Tuning an antibody Fv against a bacterial heavy-metal-associated domain protein

An isoleucine on the target's first strand stood out at this site: three aromatic rings and another isoleucine from the starting antibody gathered around its side chain, while its backbone paired with CDR-H3. The target was a bacterial heavy-metal-associated domain-containing protein.

Target sequence: MRTEILKVTGMTCGGCVSIIENALRTVPGVSSVAVSLANQEAIVQFSEAQTSQEQLQSAIEKAGYGVAKSGLAAPVSAKGGCCA

Starting Fv: VH: QVQLVQSGAEVKKPGSSVKVSCKASGGTYRYLAISWVRQAPGQGLEWMGWIFINFSFTNYAQKFQGRVIITADESSNTAYMELNSLKSEDTAVYYCAKHKLDVDGYGGRITLLGFEIWGQGTMVTVSS VL: DIVLTQTPLSLPVSLGDQASISCRSSQSLLDDDDDNYQHWYLQKPGQSPKLLIYKGSNRASGVPDRFSGSGSGTDFTLKISRVEAEDLGVYFCSQQQGSLRVTFGAGTKLELK

Folding the sequences together gives this model.
């Protein structure tokens, strides 16, 4: 079981939080998720036997958001509908 | 230097609840994870649960699941531990402790390690 | 839960002795990066516990070099090369694999003969 913080890009309002949380919860092996809008981060607890960092990143990207590695530029918002 | 300051000693009756506070001060905290650990008189250490304050993200020991509630106030860097339905065997010193964090240089992995800073402890006495 | 078994439970010593405390885990504490999530604490009488060794062998800040941790997987050892009066107290081993759950050993009391 592993705990990771993912730096999420494109998150602009509280509606984005729910979308990202739900996307991450669909990944097999994810046991817990919390998202901080203020920090632009998600904390995820998961089984490394079932879940890879690439799967978590893919789930966020499929939901319309980005995953940044430390120091990368802020991405463009992928879905205006979460903040409409 | 980082310090953890806990609320004062409490005397409680069986069946009641207690809520102990733990304020982290003396530093800038990008990430703050706090565990609660208790020690009955003359006995060893017993982990109760932890909270990652920045996310209000919690994990509880199975023994305490359903009886303990750990909460936090991020604006004041304060964690709280509430223990319900107190019994005489809950008489103990309750410590809060700050986790040592290990941060991966890529990918954003954070590992919670041992307890690098401990509060002074809060004695909770449950007696009829 | 992962069970940690400490031996001995009581260790009488004279000042200047070498001391050795064992911690055995019911499961391997080695992660996929070959790090051991095993830690050691000292609790002096009337005080809060203090971290001595983290990840099996790393000394915490301010810990004298007479303390050393060793071992891997299931078997861990804390050694004190020359016991001083300030080293007396109860030593606890712990594990915190993946930050899921923490468990402690029962403790080893280091005391004067």
């Amino acid at each position: 079981m592993r705990t990771e913080i993912l730096k999420v890009t494109g998150m602009t309002c509280g509606g984005c939080v729910s979308i990202i949380e739900n996307a991450l919860r669909t990944v097999p092996g994810v046991s817990s998720v919390a998202v901080s809008l203020a920090n632009q981060e998600a904390i995820v607890q998961f089984s490394e036997a079932q879940t890879s960092q690439e799967q978590l990143q893919s789930a966020i990207e499929k939901a319309g958001y980005g995953v940044a590695k430390s120091g990368l530029a802020a991405p463009v918002s992928a879905k205006g509908g979460c903040c409409a | 230097q980082v310090q953890l300051v806990q609320s004062g000693a409490e005397v409680k009756k069986p069946g009641s609840s207690v809520k102990v506070s733990c304020k982290a001060s003396g530093g800038t905290y990008r990430y703050l994870a706090i565990s609660w650990v208790r020690q009955a008189p003359g006995q060893g250490l017993e982990w109760m649960g932890w909270i990652f304050i920045n996310f209000s993200f919690t994990n509880y020991a199975q023994k305490f699941q359903g009886r303990v509630i750990i909460t936090a106030d991020e604006s004041s860097n304060t964690a709280y531990m509430e223990l319900n339905s107190l019994k005489s065997e809950d008489t103990a010193v309750y410590y809060c402790a700050k986790h040592k964090l290990d941060v991966d240089g890529y990918g954003g992995r954070i590992t919670l390690l041992g307890f690098e800073i401990w509060g002074q402890g809060t004695m909770v006495t449950v007696s009829s | 839960d992962i069970v940690l078994t400490q031996t001995p439970l009581s260790l009488p010593v004279s000042l200047g002795d070498q001391a050795s405390i064992s911690c055995r885990s019911s499961q391997s504490l080695l992660d996929d990066d070959d790090d051991n999530y095993q830690h050691w604490y000292l609790q002096k009488p009337g005080q809060s516990p203090k971290l001595l060794i983290y990840k099996g062998s790393n000394r915490a800040s301010g810990v004298p070099d007479r303390f050393s941790g060793s071992g891997s997987g299931t078997d861990f050892t804390l050694k004190i090369s020359r016991v001083e009066a300030e080293d007396l107290g109860v030593y606890f081993c712990s594990q915190q694999q993946g930050s899921l759950r923490v468990t402690f050993g029962a403790g080893t009391k280091l005391e004067l003969k």

All structures and binding changes here came from a prediction model's assessment of each variant's interface, with nothing measured. Numbering is sequential along each chain. Antibody residues are labelled heavy or light, and all others are the target's, including that isoleucine, Ile5. Each step began from the parent, the best design so far.

Step 1 was heavy F57W. What it did, basically, was reduce predicted binding. Heavy Phe57, in CDR-H2, had rested against Ser32, Val33, Ala34, Ile43 and Gln45. The tryptophan variant could not be placed reliably, so there were no new contacts to explain the loss. The starting design remained the parent.

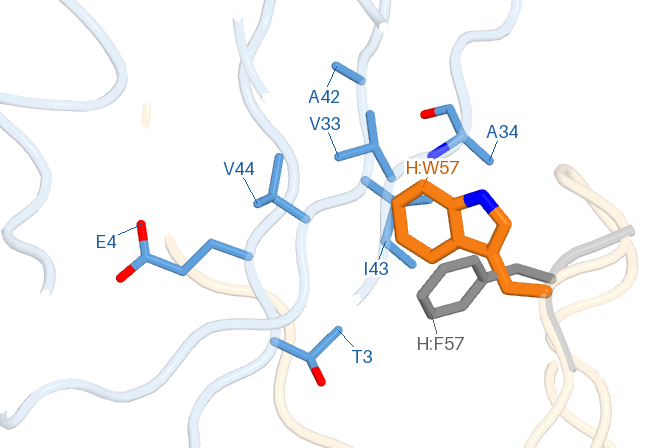
Heavy F57W overlaid on the parent's pose near Val33, Ala34 and Ile43, with the old side chain gray, the new one orange and target residues blue. Throughout, dashed lines are the polar contacts of just the one model drawn; the text goes by what most predictions agree on, which may be fewer bonds.

Introduced into the parent at step 2, heavy G107T produced a large gain in predicted binding. This CDR-H3 position made a backbone hydrogen bond to Gln53 both before and after. The new contacts were nearby: heavy Val103 reached Ile5, and heavy Ile110 reached Thr3 and Ile43, although heavy Phe57 lost Gln45. Threonine restricts a backbone far more than glycine does, so it may have steadied the loop against the target's strands. This became the parent.

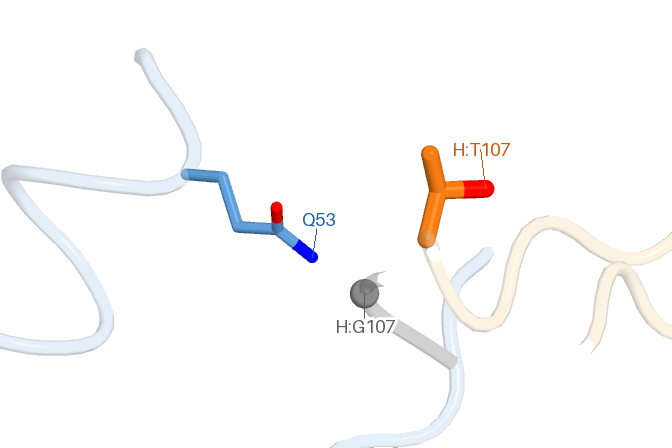
Heavy G107T beside the target's Gln53.

Step 3 combined heavy F55M and I110P with light G98K and S99V. In terms of predicted binding, these made the antibody far inferior to the parent, with no trustworthy pose. Heavy Phe55 had covered Ile5, Ala34, Ser36 and Glu41 through Ile43, while heavy Ile110 had paired backbones with Thr3. Methionine lacks the flat ring and proline lacks an amide hydrogen, so either could have hurt. Both light positions had also made backbone hydrogen bonds to the target.

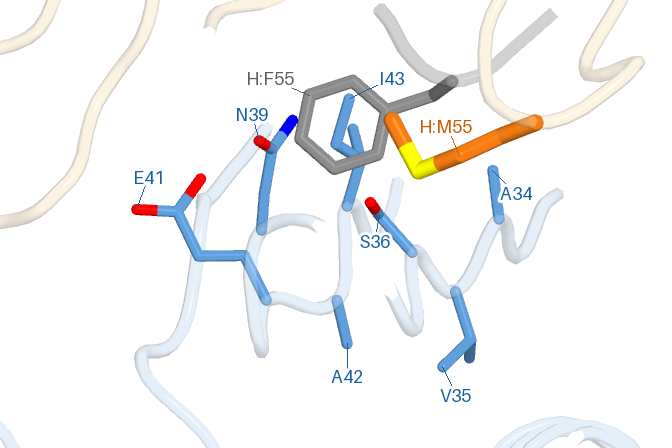
Heavy F55M among Ala34, Ser36, Glu41 and Ile43.

What happened to modelled binding with heavy V103L, in step 4, was that it stayed about level. The valine had touched Ile5, whereas the longer leucine found no lasting partner, and heavy Ile110 lost its packing against Thr3. Those contacts were apparently dispensable. The parent was kept.

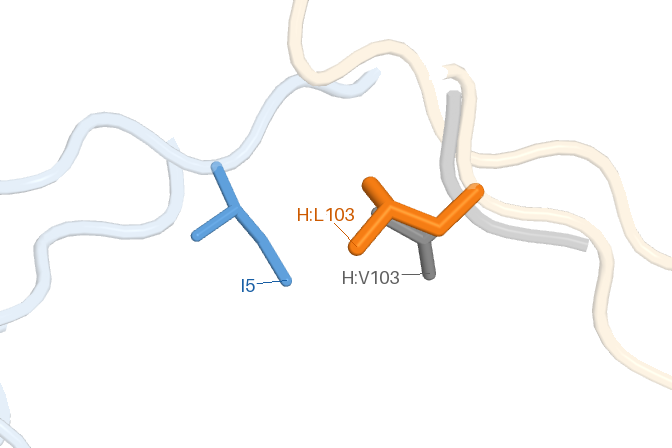
Heavy V103L near the target's Ile5.

Step 5 brought heavy F57W and R109K with light L30V and G98D, which basically left predicted binding as it was. Heavy Trp57 gave up Val33 but reached Thr3 and Gln45 and hydrogen-bonded to Ser32. Heavy Lys109 lay against Arg2 as the arginine had, and light position 30 stayed out of contact. Light Asp98 lost the glycine's backbone bond to Thr3, and the salt bridge to Arg2 passed from light Asp32 to light Asp33. Gains and losses may have cancelled, and nothing was carried forward.

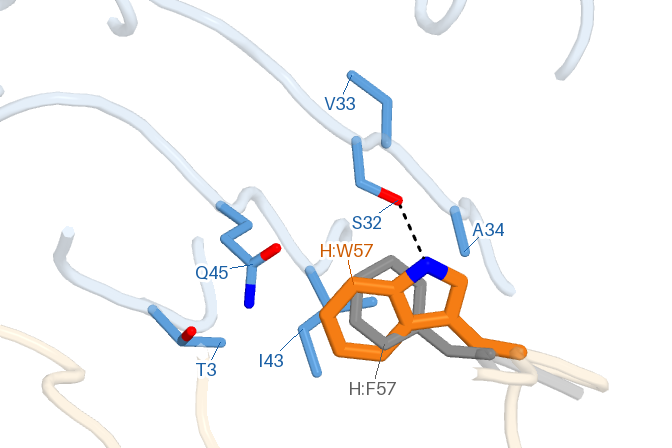
Heavy F57W with Thr3, Ser32, Ile43 and Gln45.

Put into the parent in step 6, heavy R30V, F52Y, F57L and G108H produced a large loss in computed binding. Heavy Val30 could not replace the arginine's salt bridge from CDR-H1 to Glu41. Heavy Tyr52 kept Ile43 but lost Ile5, and the smaller heavy Leu57 no longer reached Ser32 or Val33. Heavy His108 preserved the backbone bond to Ile5, so the missing charge pair and thinner packing seemed the likelier causes.

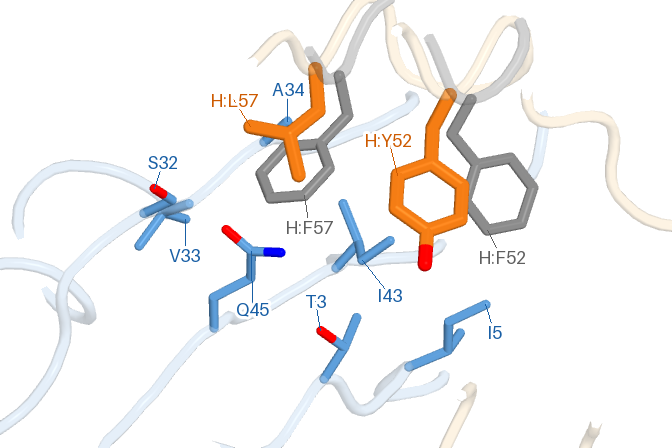
Heavy F57L and F52Y facing Ile5, Ser32, Ala34 and Ile43.

In step 7, heavy Y31N, F52M and R109H plus light S99V made the antibody a far poorer predicted binder than the parent. Heavy Tyr31 had lain against Ile5 and hydrogen-bonded to Glu41, but the short asparagine only grazed them. Heavy Met52 lost Ile5, and light Val99 lost the backbone bond to Gln45. Heavy His109 still met Arg2, though the light Asp32 salt bridge disappeared. Removing two rings from around Ile5 plausibly contributed.

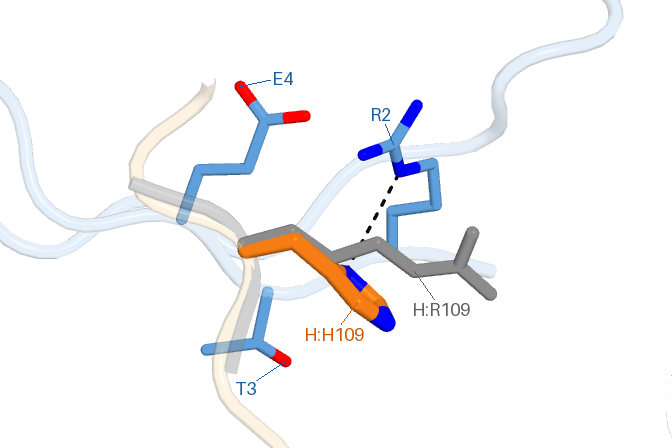
Heavy R109H alongside Arg2, Thr3 and Glu4.

With heavy G105L in step 8, predicted binding went down. The glycine's backbone had hydrogen-bonded to Ser70, which the leucine merely brushed. Heavy Val103 also left Ile5, and light Ser99 lost its bond to Gln45. Glycine may have allowed a CDR-H3 shape that a long side chain disturbed.

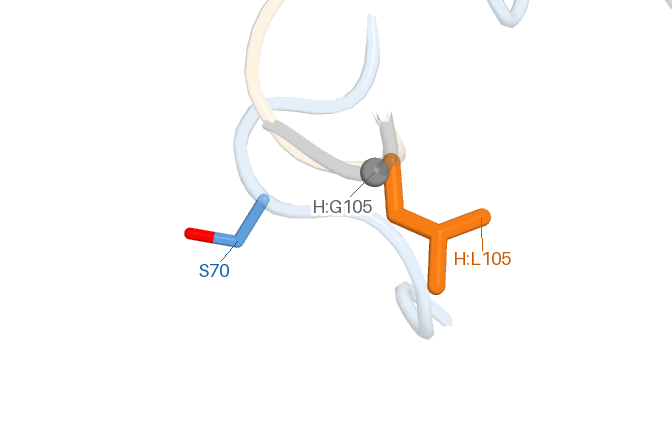
Heavy G105L next to the target's Ser70.

Step 9 was heavy Y31W, F55N and F57L with light L100I. What these did was sharply reduce modelled binding, leaving no dependable pose. Heavy Phe55 and heavy Phe57 had together covered Ala34 and Ile43, a nonpolar patch probably ill served by a small polar amide and a leucine. The mutations at heavy Tyr31 and at light Leu100, which had touched Thr3, could also have mattered. The step 2 design remained the parent.

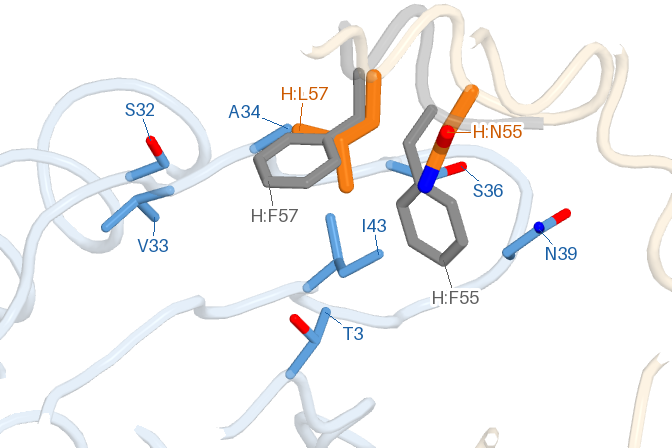
Heavy F55N and F57L overlaid on the parent's pose by Ser32, Ala34, Ser36 and Ile43.

Introduced together in step 10, heavy F57W and V103L with light D32S and S99F produced a gain in predicted binding. Light Ser99, in CDR-L3, had offered only a backbone bond to Gln45, whereas the phenylalanine settled against Thr3 and Ile43, both also touched by heavy Trp57. Light Ser32 hydrogen-bonded to Glu48, leaving light Asp33 to take over the Arg2 salt bridge. Heavy Leu103 again sat out of contact, and heavy Phe55 extended its reach to Val35. Neither heavy mutation had helped alone, which suggested that the light mutations or the combination mattered. All four entered the new parent.

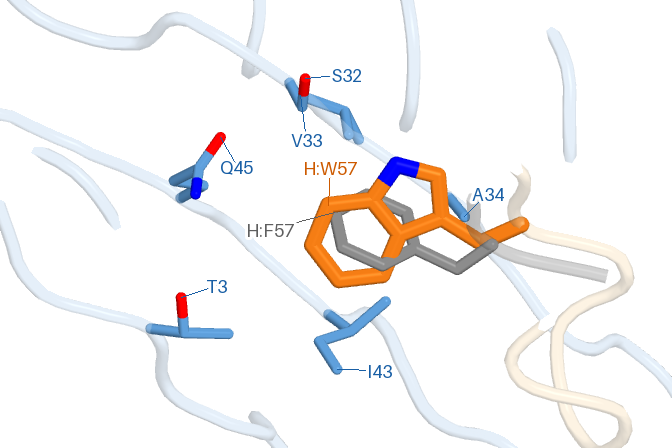
Heavy F57W near Thr3, Ser32, Ala34 and Ile43.

Step 11 tried heavy F52Y, G105K and Y106V with light F99Q. For binding the target, the variant was predicted to be inferior to the parent. Heavy Tyr52 and light Gln99 both lost the phenylalanines' packing against Ile43, the pose moved, and heavy Phe55 came off Ile5. The two CDR-H3 positions had only skimmed Gly71, so added polarity beside Ile43 looked the more likely cause.

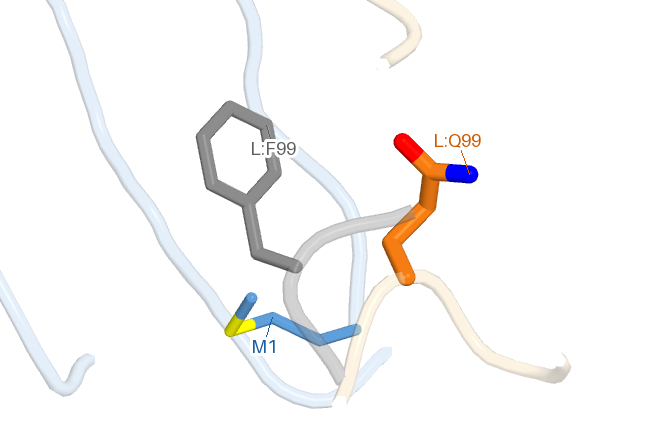
Light F99Q near Met1, with the parent overlaid on the variant's pose.

What happened with heavy R30N, F55Y and I110Y plus light F99R, in step 12, was that computed binding fell steeply. No reliable complex emerged, so only the old contacts offered clues. The mutations removed the charge paired with Glu41, added a hydroxyl to a closely surrounded ring, enlarged the residue lying on Ile5 and put a charge where a ring had met Ile43. Any of these could have been costly.

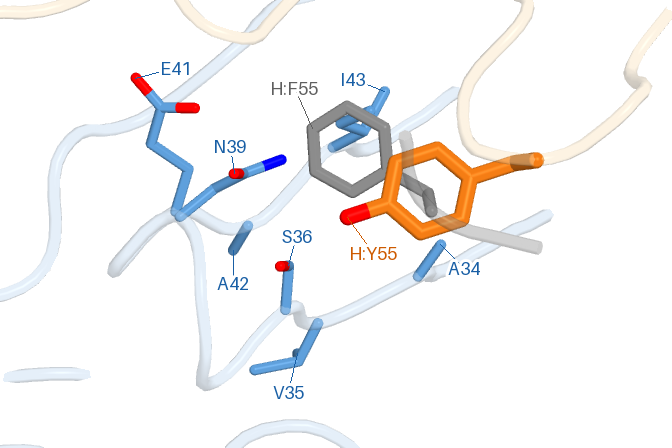
Heavy F55Y among Ala34, Val35, Ser36, Glu41 and Ile43.

Step 13 was heavy D102E, Y106D and R109K with light R101T. What they did, basically, was boost predicted binding, though the contacts did not show why. Heavy position 102 and light position 101 had no stable target partner before or after, heavy Asp106 lost a faint touch on Gly71, and heavy Lys109 stayed against the like-charged Arg2. The light Asp33 salt bridge even disappeared. A more negative antibody might have suited Arg2 and Lys7 at a distance, but that was only a guess. This became the parent.

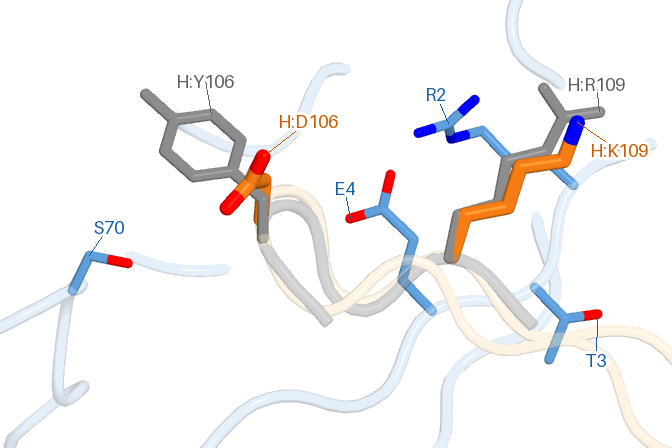
Heavy R109K and Y106D with Arg2, Glu4 and Ser70.

Added to that parent in step 14, heavy T111D produced essentially no net change in predicted binding. Neither threonine nor aspartate held a target contact from this CDR-H3 position, so the extra charge apparently had little to act on. The mutation was not kept.

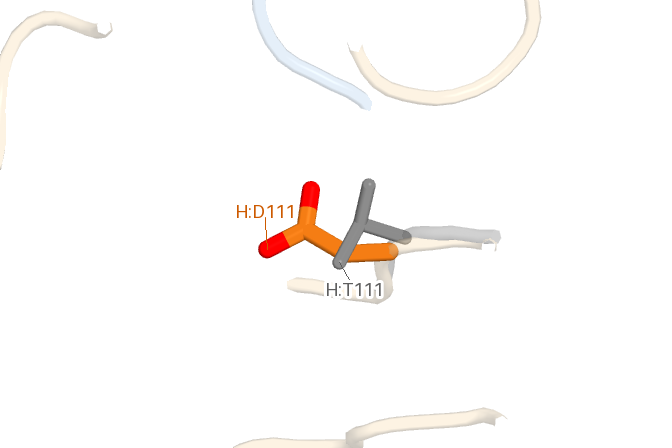
Heavy T111D, with no target residue close enough to draw.

In step 15, heavy F52N, N54K and K109L with light F99L left the antibody far below the parent in modelled binding, and its placement was uncertain. Both phenylalanines had rested on Ile43, heavy Asn54 had made a backbone bond to Ser36, and heavy Lys109 had lain along Arg2. Taking two rings off Ile43 was a plausible cause, though it could not be separated from the other mutations.

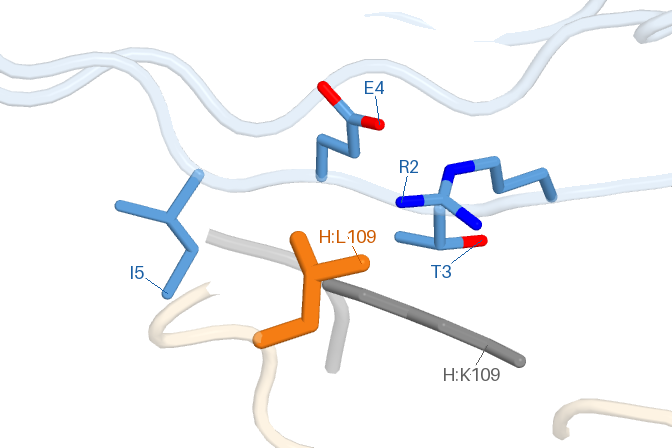
Heavy K109L overlaid on the parent's pose beside Arg2, Thr3, Glu4 and Ile5.

The best design was therefore the one from step 13, predicted to bind far better than the start, with a confidently modelled interface. It carried heavy F57W, D102E, V103L, Y106D, G107T and R109K, and light D32S, S99F and R101T.

Final Fv: VH: QVQLVQSGAEVKKPGSSVKVSCKASGGTYRYLAISWVRQAPGQGLEWMGWIFINFSWTNYAQKFQGRVIITADESSNTAYMELNSLKSEDTAVYYCAKHKLELDGDTGKITLLGFEIWGQGTMVTVSS VL: DIVLTQTPLSLPVSLGDQASISCRSSQSLLDSDDDNYQHWYLQKPGQSPKLLIYKGSNRASGVPDRFSGSGSGTDFTLKISRVEAEDLGVYFCSQQQGFLTVTFGAGTKLELK

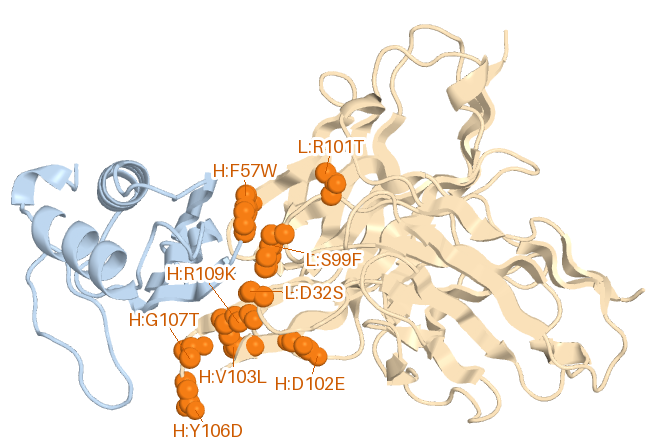
The whole final complex, with the target pale blue, the antibody pale orange and side chains that differ from the start as orange spheres.

What the predictions favored was aromatic cover over the target's Ile5, Ala34 and Ile43. That meant tyrosine at heavy 31, phenylalanine at heavy 52, heavy 55 and light 99, and a ring at heavy 57, where tryptophan featured in a gain only alongside other mutations. They also favored CDR-H3 pairing backbones with Ile5 and Thr3 through heavy Gly108 and heavy Ile110, supported by threonine at heavy 107, the only mutation that helped on its own. Around this core, the best design had heavy Arg30 paired with Glu41 and light Ser32 hydrogen-bonded to Glu48.

The predictions disfavored leucine in place of heavy Gly105. They also went against variants that made the core rings nonaromatic or more polar, removed the charge of heavy Arg30, or put proline or tyrosine at heavy 110, although those mutations always came in groups and their individual costs remained uncertain.